User: The target is a DNA-binding protein from Gammaproteobacteria: MKINSSDWHPADIIAALKKKGTTLANLSRQSGLSSSTLSNALARPWTKGEFIIAQALDVEPYEIWPSRYIDSITNEPIKRVLRLTSTTKKKKKRKSTSKRKKINKE

The starting nanobody, numbered sequentially along its chain, is: EVQLVESGGGLVQAGGSLRLSCVASGITLKNRLLAWYRQPPGNERDWVATIVVSGTYYADSVKGRFTVSRDNAKNTLYLQMNSLEPEDTATYYCWDYDYDIWGQGTLVTVSS

Computed backbone of the complex, before any changes:
Amino acid sequence: MKINSSDWHPADIIAALKKKGTTLANLSRQSGLSSSTLSNALARPWTKGEFIIAQALDVEPYEIWPSRYIDSITNEPIKRVLRLTSTTKKKKKRKSTSKRKKINKE
Amino acid sequence: EVQLVESGGGLVQAGGSLRLSCVASGITLKNRLLAWYRQPPGNERDWVATIVVSGTYYADSVKGRFTVSRDNAKNTLYLQMNSLEPEDTATYYCWDYDYDIWGQGTLVTVSS
């Protein structure tokens, strides 16, 4: 059994999804994944799967899995993002120009 | 507009106590992951404490002396600092995980 009782139990997550009218398998398929893929988020840290489930439950991922958002060694908050270079979901697109120069310096 | 405003810093003798406040506007602090950081003079910003629904977490250097708490009715995050030491001298900032925003900071100076 997991010693960190602060996280939601997997059964509670599944029940909460049922109360929202869905299942883990349905949500997985609706997200473009195989029906069994999203269940991996219940077993281990996986940023994309966590965001998908949390969004369906209308809560933040750290409400469901506090232990995954706190570093187990340093106890510091862990900033987790879906993508490193994702543009904000707001439509602020500044197509500045073709400055691929900085990309080549990597 | 989302804003965090720290207050309660000042000059205090070693062994003394202070309580810092961080008042939020434009967001509701309830259920959020919130943290306190501090920046000693000439150094990088260091983590101090975190509050989340599941509990509170502290840096080893402040554990047992500092307590983070939240008053949802006042939309305010607190840091109670006891047994202050000169190495606690820093500008203290509150931080909101979701917006990744900081307040302006409040200076704490601990004299020996």

The structures and binding effects described here are plausible, but they are computed rather than measured.

The first trial pairs Y57I with Y97R. The binder's Y57, in CDR2, rests against target I70 and N75. Its Y97, in CDR3, lies against target Y62, Y69 and K79 and hydrogen-bonds to K79 and the backbone of R80. What happens?

Expert: The modelled interaction gets weaker, so the starting design remains the current lead. The variant has no reliable placement on the target. Losing two aromatic rings probably costs packing, but the mutations cannot be judged separately.

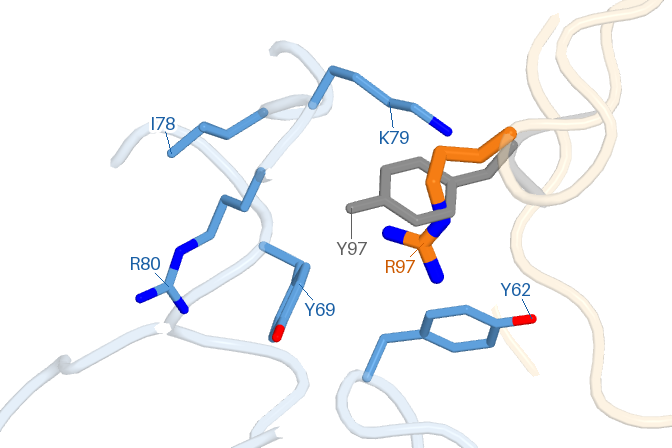
Y97R is overlaid on the earlier pose near target Y62, Y69, K79 and R80, with the old side chain gray, the new one orange and target residues blue. Throughout, dashed lines are the polar contacts of just the one model drawn; the description keeps to bonds found in a majority of the models.

User: What about T50Y with Y97F? T50, in CDR2, only grazes target I70 and P77, while Y97 packs around target Y62 and bonds to R80.

Expert: Predicted affinity is much lower, and no dependable pose emerges. Phenylalanine keeps the ring but lacks the hydroxyl that presumably reaches target R80, while tyrosine may be too large for position 50. Either could be responsible.

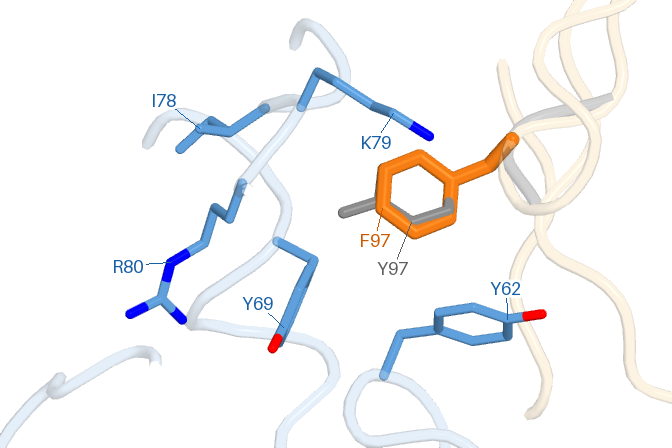
Y97F is laid onto the earlier pose beside target Y62, Y69, K79 and R80.

User: Next come R32K and Y57F. R32, in CDR1, brushes target Y62, and Y57 meets target I70 and N75.

Expert: The prediction is about level, and neither mutation is kept. In a shifted pose, K32 forms a salt bridge with target E60, while F57 holds on to I70 but loses N75. The gain and loss may cancel, or both may matter little.

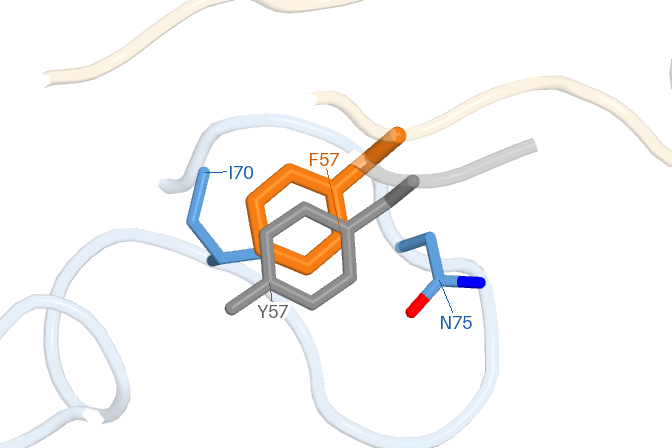
Y57F is shown with target I70 and N75.

User: And Y58G? This CDR2 tyrosine makes only glancing contact with target N75.

Expert: Predicted affinity is essentially unchanged, and Y58 stays. The pose shifts, and glycine has no lasting contact with the target. The ring seems to contribute little to the interface.

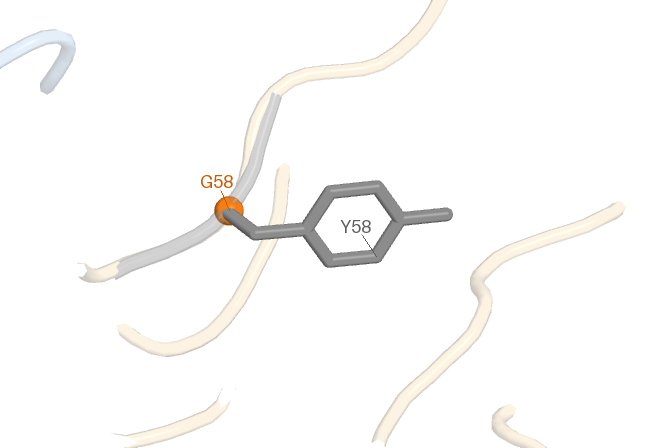
Y58G is shown with the old binder laid onto the new pose, with no target residue near enough to draw.

User: What does T50L do alone, given the threonine's faint contact with target I70 and P77?

Expert: It comes out far behind in the prediction, with no trustworthy pose. Leucine is larger and nonpolar, so it may crowd the interface or remove a useful hydroxyl. Light contact does not necessarily mean spare room.

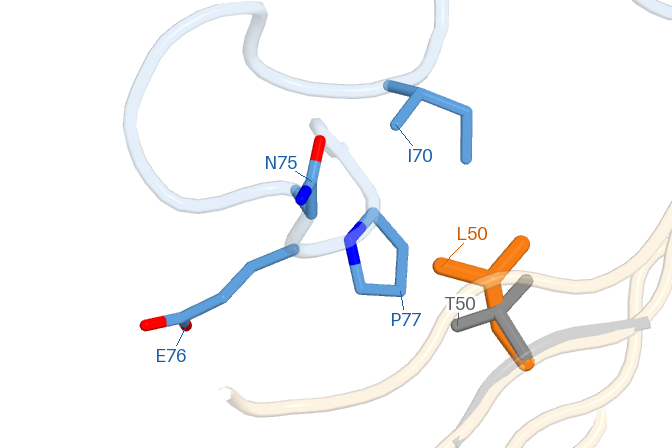
T50L is overlaid on the earlier pose near target I70, N75, E76 and P77.

User: Suppose T50L is joined by S54R, replacing a CDR2 serine that sits against target P66.

Expert: The modelled interaction is weaker than the current lead's, and the placement is uncertain. The drop is smaller than with T50L alone, so arginine may compensate in part, though no reliable contacts show how.

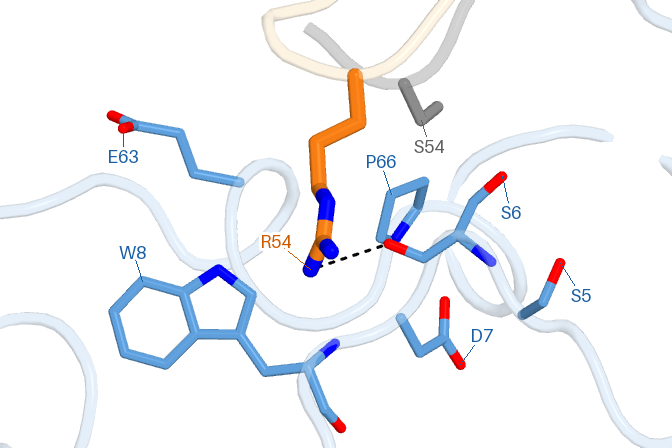
S54R is shown with target S6, D7, W8, E63 and P66.

User: How do R32Y and Y97I fare? R32 hardly reaches target Y62, whereas Y97 contacts target Y62, Y69, K79 and R80.

Expert: Predicted affinity is far lower, and the variant cannot be placed with confidence. Isoleucine offers neither a flat ring nor a hydroxyl, which is a plausible cause, although R32Y could also contribute.

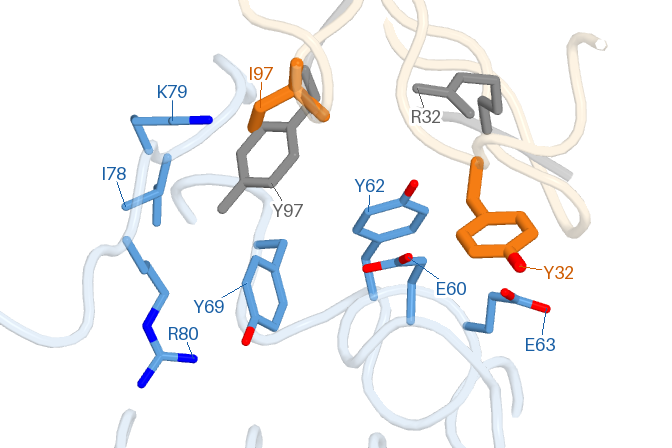
Y97I and R32Y are laid onto the earlier pose among target E60, Y62, E63, Y69, K79 and R80.

User: The next trial combines L33F in CDR1 with V52I in CDR2. L33 leans on target Y62, and V52 just skims it.

Expert: This pair comes out ahead in the prediction and becomes the current lead. With a shift in pose, F33 contacts target Y62, Y69, I70 and P77, and I52 fits against Y62 and P66. The larger side chains probably cover this hydrophobic patch more fully, though their individual shares are unknown.

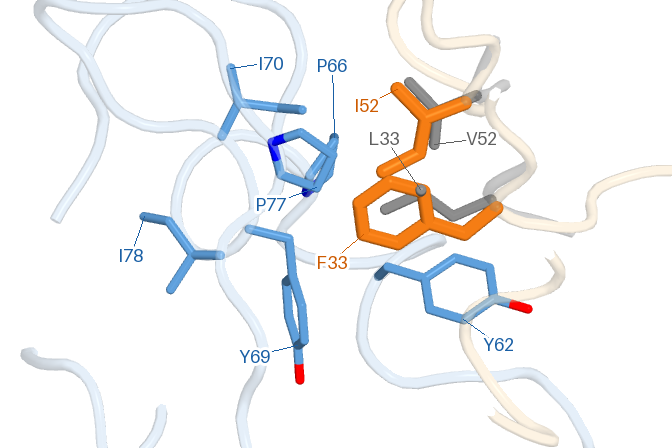
L33F and V52I are shown near target Y62, P66, Y69, I70 and P77, with the old binder laid onto the new pose.

User: On that background, what about T50F and Y57M? T50 still grazes target I70 and P77, and Y57 lies along I70 and N75.

Expert: The modelled interaction gets much weaker, leaving no credible pose. Y57M may play a part, but tyrosine, leucine and phenylalanine at position 50 all accompany losses, which suggests that space there is tight.

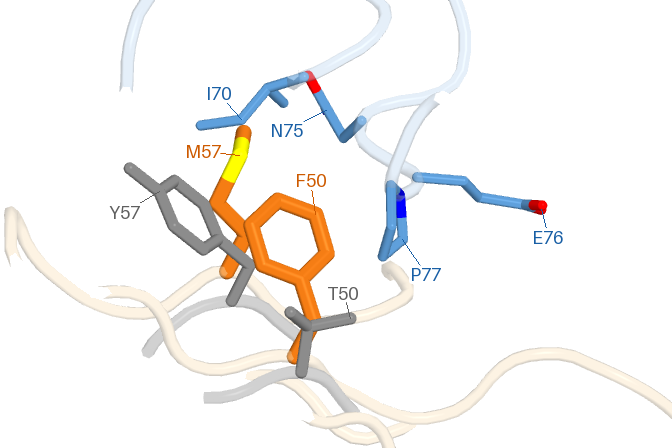
T50F and Y57M appear beside target I70, N75, E76 and P77.

User: And F33S with Y97F? F33 spans target Y62, Y69, I70 and P77. Y97 meets target Y62, Y69 and K79 and bonds to the backbone of R80.

Expert: The variant falls far behind in the prediction, and its contacts are unresolved. Serine gives up a broad hydrophobic surface and phenylalanine gives up a hydroxyl, so both may hurt. Y97F again has a partner, leaving the hydroxyl's own value open.

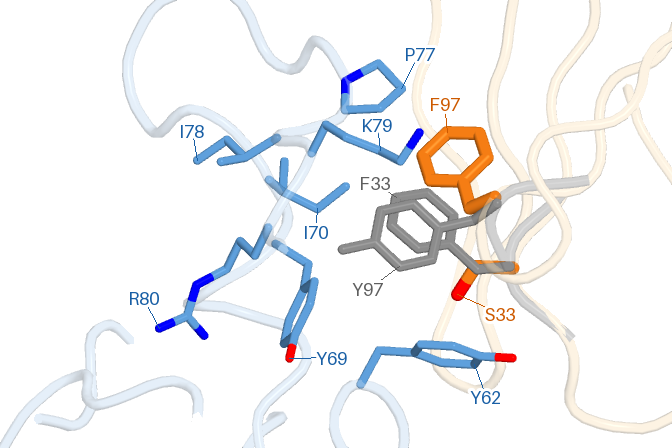
Y97F and F33S are overlaid on the earlier pose with target Y62, Y69, I70, P77, K79 and R80.

User: What if Y97E is the only mutation, replacing that same ring and hydrogen bond?

Expert: Predicted affinity is much lower, with no convincing pose. Glutamate might seem a match for target K79 and R80, but its charge apparently cannot substitute for tyrosine's packing. This time the loss traces to position 97 alone.

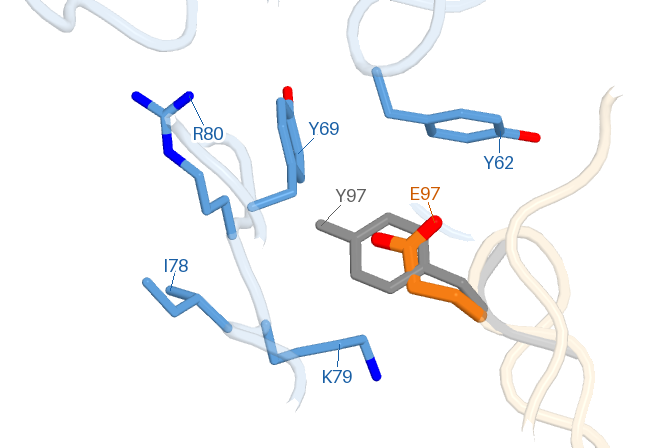
Y97E is laid onto the earlier pose near target Y62, Y69, K79 and R80.

User: How about I52A, where the isoleucine touches target Y62 and P66?

Expert: The modelled interaction becomes far weaker, and the binder has no clear placement. Alanine's methyl group is probably too short to reach those two rings, so hydrophobic bulk appears important here.

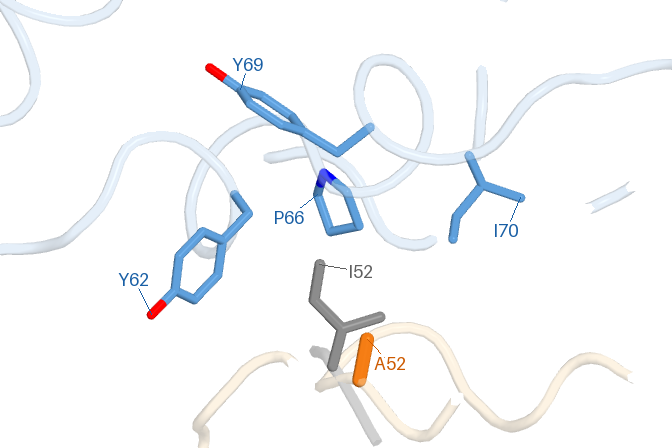
I52A is shown with target Y62, P66, Y69 and I70.

User: Next is G55L, at a CDR2 glycine with no consistent target contact.

Expert: Predicted affinity is higher, and G55L joins the current lead. Leucine reaches target S6 and P66. As the pose shifts, binder F33 loses target I70 and binder S54 loses target P66, but the added nonpolar packing seems to outweigh both losses.

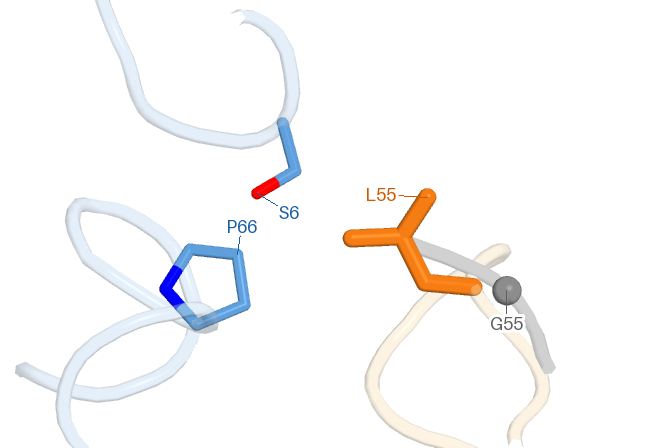
G55L appears next to target S6 and P66.

User: What about Y57R with D98T? Y57 contacts target I70 and N75. D98, in CDR3, packs against and hydrogen-bonds to target Y62, close to the negatively charged E60.

Expert: The modelled interaction gets stronger, and both mutations are carried forward. In the shifted pose, R57 touches target I70, T98 keeps the hydrogen bond to Y62, and binder D100 gains a salt bridge with target K79. Relief of repulsion from target E60 is a likely reason, but D98T is not tested alone.

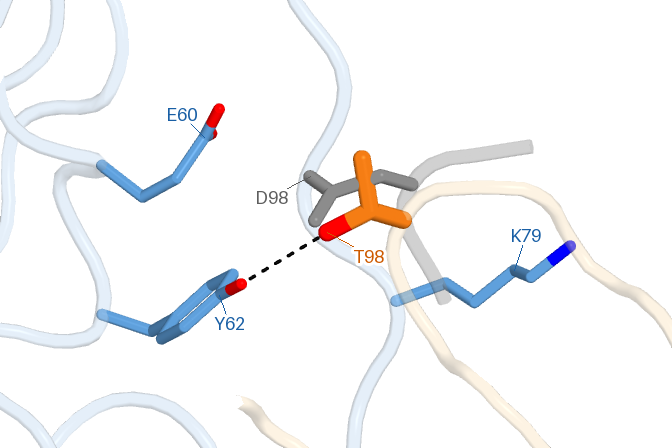
D98T is shown with target E60, Y62 and K79.

User: What does N31Y do? This CDR1 asparagine lightly brushes target Y62 and E63.

Expert: It comes out about even in the prediction and is not kept. The tyrosine settles against target E63, but a ring beside a charged, probably exposed side chain may offer little net benefit.

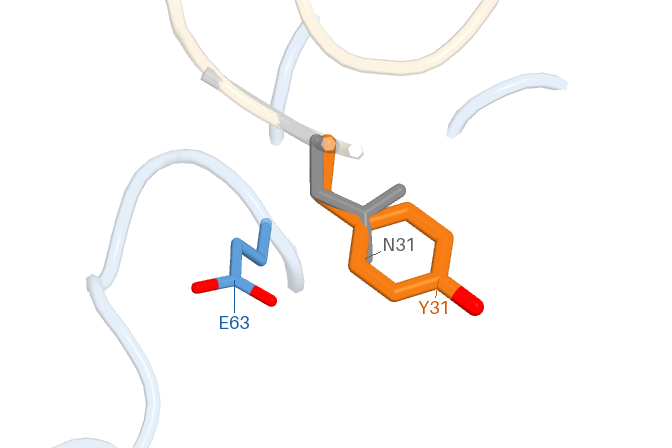
N31Y appears beside target E63.

User: And R57E, reversing the charge of the arginine that rests on target I70?

Expert: Predicted affinity stays about the same, so R57 remains. Glutamate packs against target I70 and N75. Since opposite charges perform alike, the contact probably depends more on the side chain's carbon stretch than on its tip.

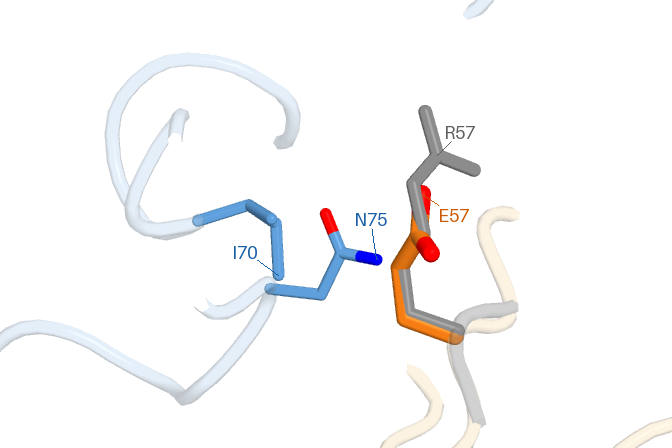
R57E is shown with target I70 and N75.

User: Which design is best overall?

Expert: The one carrying L33F, V52I, G55L, Y57R and D98T. Its predicted affinity is far higher than the starting design's, and its interface is modelled with confidence.

Its sequence is: EVQLVESGGGLVQAGGSLRLSCVASGITLKNRFLAWYRQPPGNERDWVATIIVSLTRYADSVKGRFTVSRDNAKNTLYLQMNSLEPEDTATYYCWDYTYDIWGQGTLVTVSS

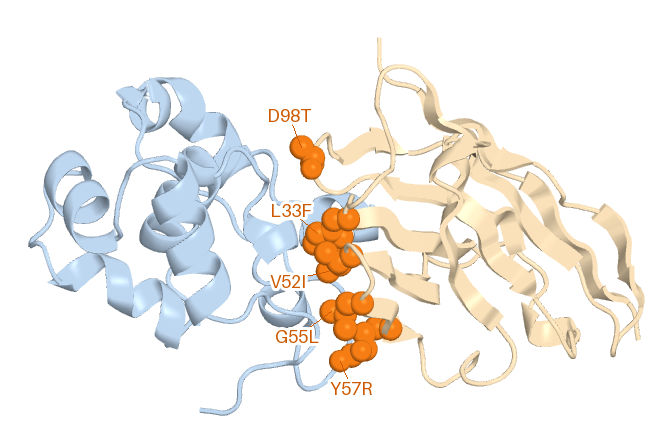
The whole final complex is shown with the target pale blue, the binder pale orange and the side chains that differ from the start as orange spheres.

User: What does this target want from a binder?

Expert: The predictions favor aromatic and hydrophobic coverage of target Y62, P66, Y69, I70 and P77. On the binder, that means phenylalanine at 33, sizeable aliphatic side chains at 52 and 55, and tyrosine at 97, which both packs and hydrogen-bonds to the backbone of target R80. Binder W47 and W95 also lie against target P77, though no trial probes them.

Around that core, the favored design has a neutral hydrogen-bonding residue at 98, near target E60, and an aspartate at 100 facing target K79. Binder position 57 accepts either charge, while 31 and 58 appear tolerant of the mutations tried. The predictions argue against bulky residues at 50, against shrinking 52 or probably 33, and against replacing Y97.